Engineer: This site on FlbD, a flagellar protein from Actinomycetes, mixes hydroxyls and charges with a few hydrophobic side chains. An antibody must cover it while replacing the hydrogen bonds those polar groups make with water.

The target is: MITLTRLSGSAFVLNSDLIERIDCTPDTVITLIDGKKYVVSESLETIVDAVRDYRSQVVAFGSQIAEAPPPPLRSARGNEPEHASSERSNLVPLARPHGEC

The starting Fv is: VH: EVQLVQSGAEVKKPGASVKVSCKASGYTFTVYWGHWVRQAPGQGLEWIGGIFIREGKPKYRRKFQGRVTMTADTSTSTVYMELSSLRSEDTAVYYCTRLGDSSYGGGLEYWGQGTLVTVSS VL: DVQVTQSPSSLSASVGDRVTITCRSSQSIDDDDLYNTLSWYLHKPGKAPQLLIYGISNRASGVPDRFSGSGSGTDFTLTISSLQPEDFATYYCLQEYMTRYTFGQGTKVEIK

Predicted starting complex, target first:
Amino acid sequence: MITLTRLSGSAFVLNSDLIERIDCTPDTVITLIDGKKYVVSESLETIVDAVRDYRSQVVAFGSQIAEAPPPPLRSARGNEPEHASSERSNLVPLARPHGEC
Amino acid sequence: EVQLVQSGAEVKKPGASVKVSCKASGYTFTVYWGHWVRQAPGQGLEWIGGIFIREGKPKYRRKFQGRVTMTADTSTSTVYMELSSLRSEDTAVYYCTRLGDSSYGGGLEYWGQGTLVTVSS
Amino acid sequence: DVQVTQSPSSLSASVGDRVTITCRSSQSIDDDDLYNTLSWYLHKPGKAPQLLIYGISNRASGVPDRFSGSGSGTDFTLTISSLQPEDFATYYCLQEYMTRYTFGQGTKVEIK
Repeated sequence: MITLTRLSGSAFVLNSDLIERIDCTPDTVITLIDGKKYVVSESLETIVDAVRDYRSQVVAFGSQIAEAPPPPLRSARGNEPEHASSERSNLVPLARPHGEC
Repeated sequence: EVQLVQSGAEVKKPGASVKVSCKASGYTFTVYWGHWVRQAPGQGLEWIGGIFIREGKPKYRRKFQGRVTMTADTSTSTVYMELSSLRSEDTAVYYCTRLGDSSYGGGLEYWGQGTLVTVSS
Repeated sequence: DVQVTQSPSSLSASVGDRVTITCRSSQSIDDDDLYNTLSWYLHKPGKAPQLLIYGISNRASGVPDRFSGSGSGTDFTLTISSLQPEDFATYYCLQEYMTRYTFGQGTKVEIK
């Protein structure tokens, strides 16, 4: 979940896992996987950074929980604690954010 | 509770600059625009510009481009407007304002108390 | 630059009257437009402006039911269905277009 500001000025919270793509034309437009669109005040770079920060915090909190007692043996398929960071869907920041977007 | 508290009245000479502050509280400062509106004596309301706090990115009315600078200090939750090369017609009450929270555009819902700037020889 | 023209520039009315103020914009506002909208404000001397209507027709929090907004395209209307003593003020429309703002010239409403 990330906090964004509509171009109309109101703040809202977006589930970043639902983002399909982000375009700059010249305003920043977020397209969700269901086709819904949001025009926001943030630049592409700011949104990419916000998503990375959110996912990094999720990993950090998950690492703290992983210090808890081991899971029951009947749940033997859970081997993801330290592997989760290498398997995370980390969006690589764009190398060159562009324009007045 | 959203509050916008502005700096006190200013008296300036023509050609000087003025910097008005607006301290915000009661909301997440960085995810809003900070806007400035003025009213000269006997005139209507006039939008000067705004700044998107998160990115420090301003938009100015063309009339003020080159004379106005808007900045924000996130550590103090304060928005600033500086107007340079002051003229007598810049005498006005200056308001800081913020949009309301609506998915359809919230209008300018929250206002500071106003700052009187007087420009006289 | 978007231009916004209000009419009338002033009017006098009695308590209980129906008052209508119009606002015309040089830029059309469509229902599906993600980039622009129109709002209405009340302004009394010595006080900050007060938001009455946002998004063309939505009353702001705490605004009485006697205030309503309507319109489409370039033509918009603020209606006060039954004018009260506290309603004498100057009224402004405001067009937002891509985070740029243009006020109308204002309409002064005087109570007889």

Analyst: None of these binders has been made or assayed, so structures and outcomes alike are predictions. Numbering is sequential along each chain. HC and LC mark heavy- and light-chain residues, and unprefixed residues are the target's.

Engineer: So if I introduce HC E55N + HC D101Q, does binding go down?

Analyst: Yes, predicted binding drops. HC E55 hydrogen-bonds to the target's S43 and T46, while HC D101 only grazes S10 and A11. The variant has no reliable pose. Losing the carboxylate at HC 55 is a plausible cause, but neither mutation is isolated.

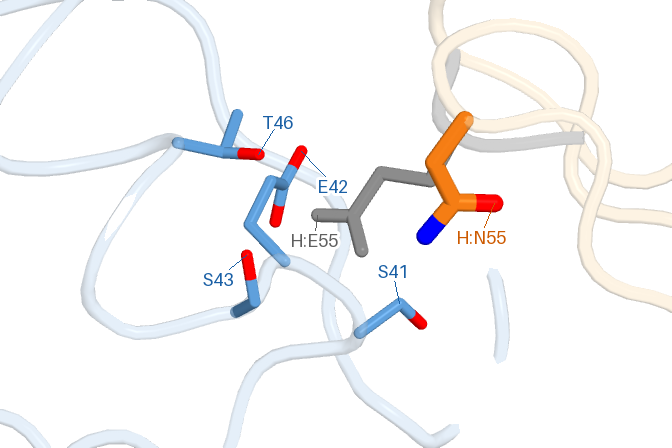
HC E55N on the earlier pose, with the old side chain gray, the new one orange, and target E42, S43 and T46 blue. These views use one predicted model apiece and draw its polar contacts as dashes; the text goes by what most predictions agree on, which may be fewer bonds.

Engineer: Is HC V31E + HC F52K + HC L99S an improvement or a regression over the best design so far?

Analyst: A predicted regression. HC V31 rests against T3, HC F52 against T5, S41 and E42, and HC L99 against G9. Polar replacements may sacrifice that packing, though their placement is uncertain.

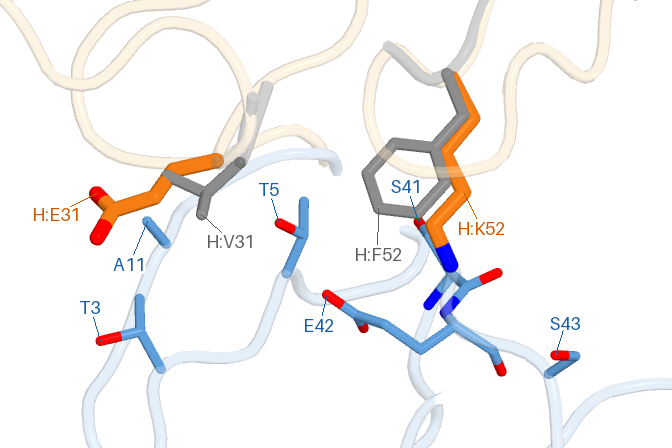
HC V31E + HC F52K on the earlier pose, near target T3, T5 and S41.

Engineer: Is HC E55H + LC T99V likely to make the binder stickier?

Analyst: No, it is predicted to be less sticky. Histidine probably cannot reproduce the glutamate's hydrogen bonds, and valine removes a hydroxyl beside L7. Without a dependable structure, the cause stays open.

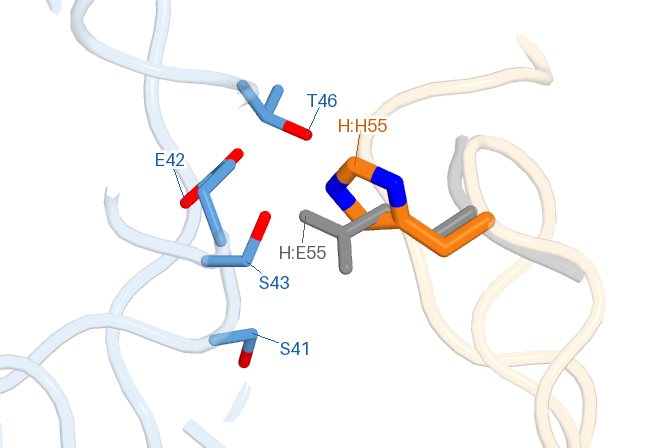
HC E55H on the earlier pose, near target S43 and T46.

Engineer: What happens to affinity with HC V31Q + HC E55N + HC S102T?

Analyst: Computed affinity falls. HC V31 and HC S102 bond through their backbones to T5 and S10, which other side chains could in principle preserve. That points again to the missing glutamate, although the new arrangement is unresolved.

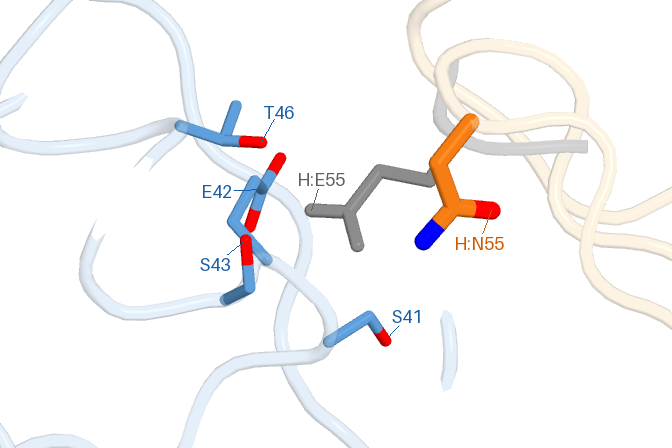
HC E55N on the earlier pose, beside target S41, E42, S43 and T46.

Engineer: Tell me whether HC W33S + HC R54Y affects binding.

Analyst: It seems to: modelled binding weakens. HC W33 lies against S41 and hydrogen-bonds to it, while HC R54 forms a salt bridge with E42. Serine lacks the ring and tyrosine the charge, so either could be costly. No trustworthy pose emerges.

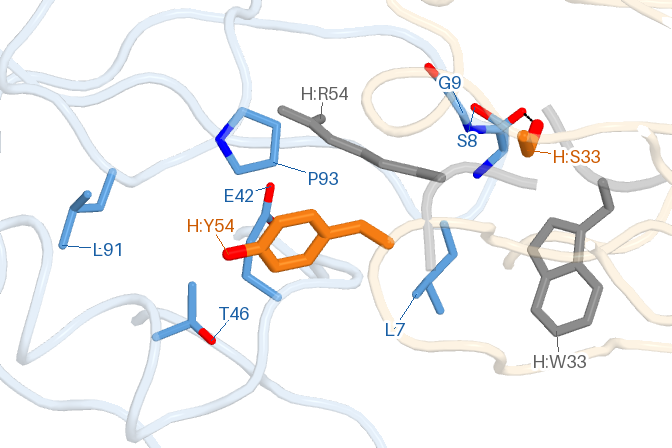
HC W33S + HC R54Y with target L7, S8, E42 and T46.

Engineer: Does HC R54K weaken the interaction?

Analyst: No, the predicted interaction tightens, making this the best design so far. Lysine gives up arginine's bonds to E42 and the T3 backbone, and only brushes T5 and E42. The binder shifts: HC V31 loses its hold on T3 and T5, HC Y32 moves from A11 to S8 and G9, and HC W33 reaches L7. The benefit may come from this new seating.

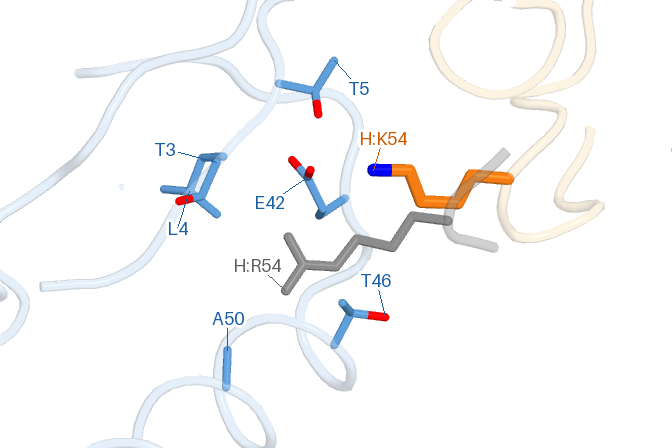
HC R54K with target T3, T5, E42 and T46.

Engineer: If I add HC F52L + HC K54Y + HC E55R to that, does binding go down?

Analyst: Yes, predicted binding drops sharply, with no settled pose. The HC F52 ring against S41 is gone, as is the lightly engaged lysine. At HC 55, a positive hydrogen-bond donor replaces the acceptor for S43 and T46, probably a poor match.

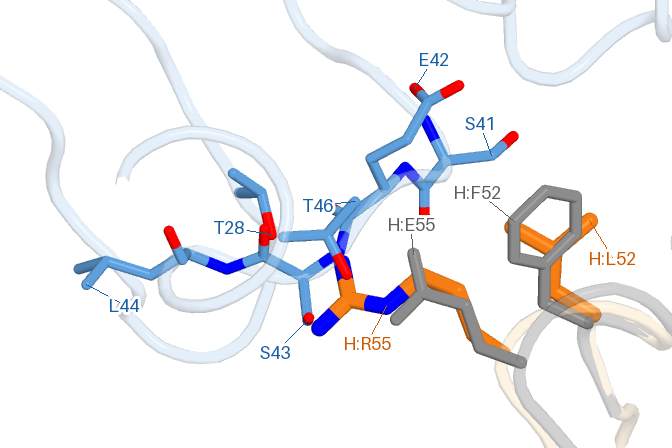
HC F52L + HC E55R on the earlier pose, near target S41, S43 and T46.

Engineer: Is LC R100H an improvement or a regression?

Analyst: A regression in the predictions. LC R100 only skims P26, and the histidine variant cannot be placed reliably. The contacts do not explain this loss.

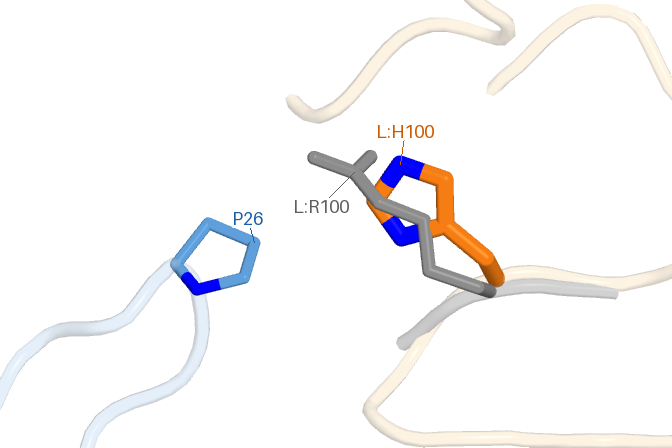
LC R100H on the earlier pose, near target P26.

Engineer: Is HC D101G + LC L34Y likely to make it stickier?

Analyst: No, it is expected to be far less sticky. LC L34 fits against V29, K37, Y38 and V39, whereas HC D101 hardly meets S8. Tyrosine might crowd that patch and glycine might loosen the heavy-chain loop, but the pose is too uncertain to tell.

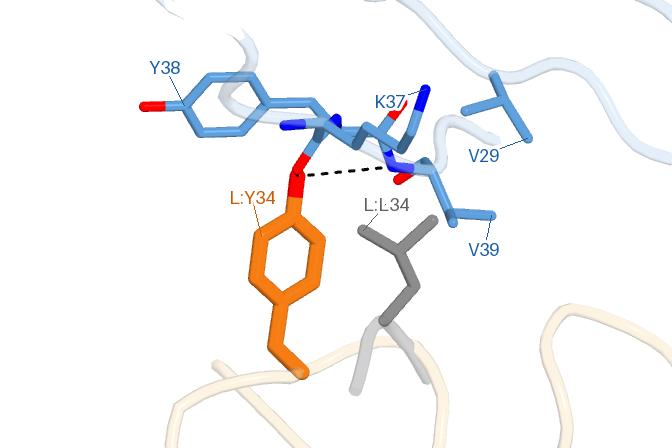
LC L34Y with target V29, K37, Y38 and V39.

Engineer: What happens to affinity with LC Y35D + LC E96R?

Analyst: Predicted affinity rises, and both mutations carry forward. LC 35 trades tyrosine's contact with L7 for aspartate's with V39. LC 96 goes from no stable contact to a faint one with L7. These modest changes neither explain the gain nor show which mutation supplies it.

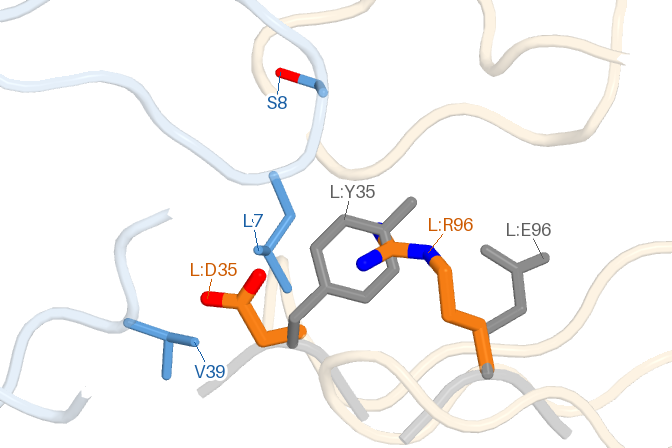
LC Y35D + LC E96R with target L7, S8 and V39.

Engineer: Tell me whether HC E55D + LC M98L affects binding.

Analyst: It seems to: computed binding weakens greatly. Aspartate keeps the charge and the bonds to S43 but, one carbon shorter, loses the T46 bond and glutamate's packing. Leucine retains D27 and V39 but misses V29. HC Y32 and LC D35 lose their packing too, and new contacts from HC F52 to T5 and HC K54 to E42 do not compensate. Reach may matter at either mutated position.

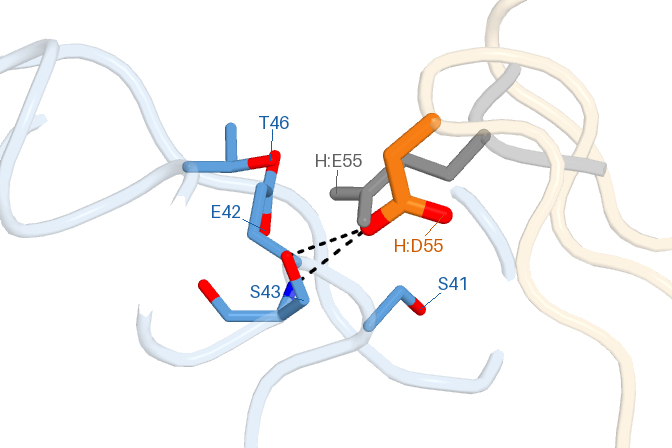
HC E55D with target E42, S43 and T46.

Engineer: Does HC K54R + HC S103D weaken the interaction?

Analyst: No, the modelled interaction tightens, giving a new best design so far. The restored arginine hydrogen-bonds to T5 and pairs with the charge of E42. HC D103 lightly touches S10, where serine had no lasting contact. Since lysine beats arginine in the starting design, either the altered surroundings now suit arginine or the aspartate supplies the gain.

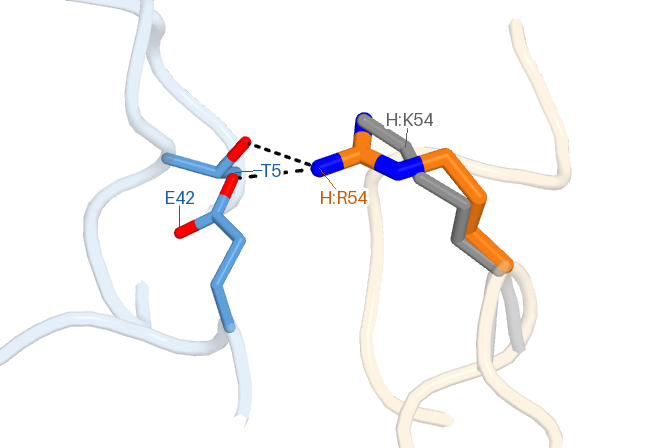
HC K54R with target T5 and E42.

Engineer: If I introduce HC V31N + HC K57R + LC D35E, does binding go down?

Analyst: No, predicted binding goes up, and all three are kept. HC 57 exchanges a hydrogen bond to S43 and a salt bridge with E45 for a bond to the S41 backbone, still leaning on S43. The longer LC E35 meets L7 instead of V39, while HC 31 remains marginal beside T5 and G9. LC T99 loses a backbone bond to D27. No single mutation can take the credit.

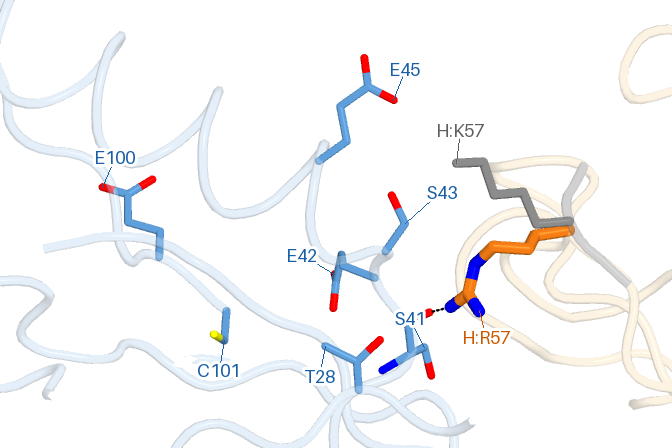
HC K57R with target S41, S43 and E45.

Engineer: Is HC R54Y alone an improvement or a regression?

Analyst: A predicted regression. Tyrosine loses both the T5 hydrogen bond and the E42 salt bridge, and merely grazes the target's H98. This suggests that a flexible, positive side chain suits the spot better than a neutral ring.

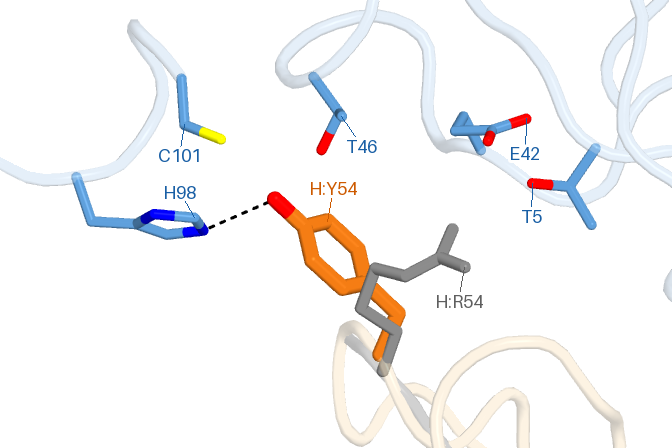
HC R54Y with target T5, E42 and H98.

Engineer: Is HC Y32R + HC Y104P + LC M98L likely to be stickier?

Analyst: No, the prediction is less sticky. HC R32 keeps G9 and swaps packing against S8 for a bond to its backbone. Proline loses tyrosine's light touch on R6, and leucine again misses V29. LC T99 regains its backbone bond to D27, but HC R57 lets go of S41. Reduced packing may be responsible.

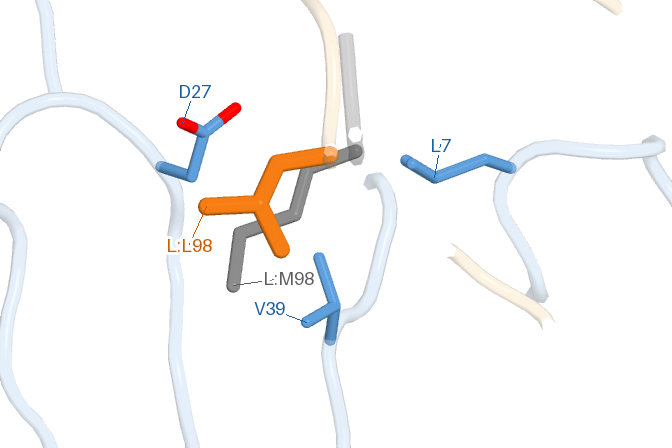
LC M98L near target L7, D27 and V39, with the old binder laid onto the new pose.

Engineer: What happens to affinity with HC R54G + LC T99S?

Analyst: Computed affinity falls. Glycine has no side chain to offer T5 or E42. Serine bonds to D27 through both side chain and backbone, but loses threonine's packing against L7 and D27. HC R57 also switches from S41 to E45. Either mutation could account for the decline.

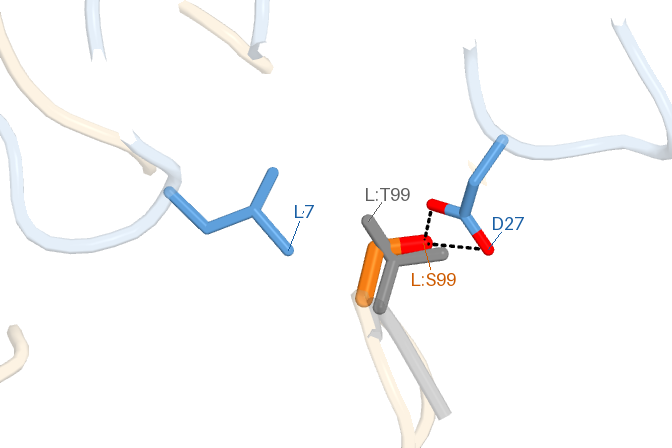
LC T99S with target L7 and D27.

Engineer: Which design is best overall?

Analyst: The one with HC V31N + HC K57R + HC S103D + LC Y35E + LC E96R relative to the start, HC 54 having returned to arginine. It is predicted to bind far better than the starting design, with a confidently modelled interface.

Its sequence is: VH: EVQLVQSGAEVKKPGASVKVSCKASGYTFTNYWGHWVRQAPGQGLEWIGGIFIREGRPKYRRKFQGRVTMTADTSTSTVYMELSSLRSEDTAVYYCTRLGDSDYGGGLEYWGQGTLVTVSS VL: DVQVTQSPSSLSASVGDRVTITCRSSQSIDDDDLENTLSWYLHKPGKAPQLLIYGISNRASGVPDRFSGSGSGTDFTLTISSLQPEDFATYYCLQRYMTRYTFGQGTKVEIK

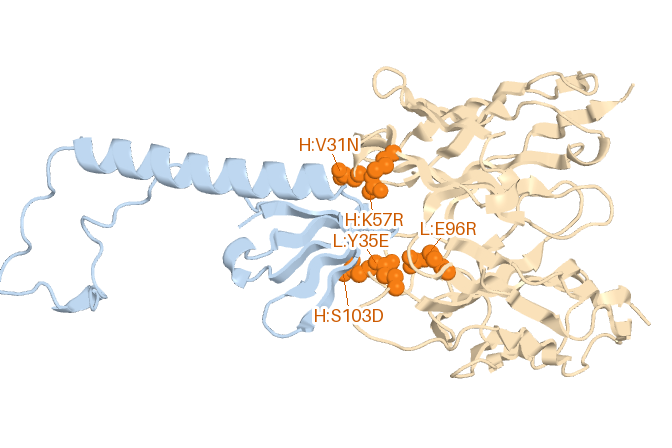
The final complex, with the target pale blue, the binder pale orange, and side chains that differ from the start as orange spheres.

Engineer: So what does this target want from a binder?

Analyst: The predictions favor long polar side chains along S41 to T46: glutamate at HC 55 to reach both S43 and T46, arginine at HC 57 for the S41 backbone, and a positive residue at HC 54, here arginine bonding to T5 and E42. Aromatic HC Y32, HC W33 and HC F52 cover the L7 to G9 loop and neighboring strands. In the best design, HC D103 pairs with R6 and bonds to S10, while HC K59 bonds to the P26 backbone. LC M98 spans D27, V29 and V39, LC T99 engages L7 and D27, and LC E35 lies against L7.

They disfavor tyrosine at HC 54 and histidine at LC 100. On evidence from combined mutations only, they also argue against replacing HC E55, even with aspartate, removing the rings at HC 33 or HC 52, enlarging LC L34, or trimming the reach of LC M98 and the bulk of LC T99.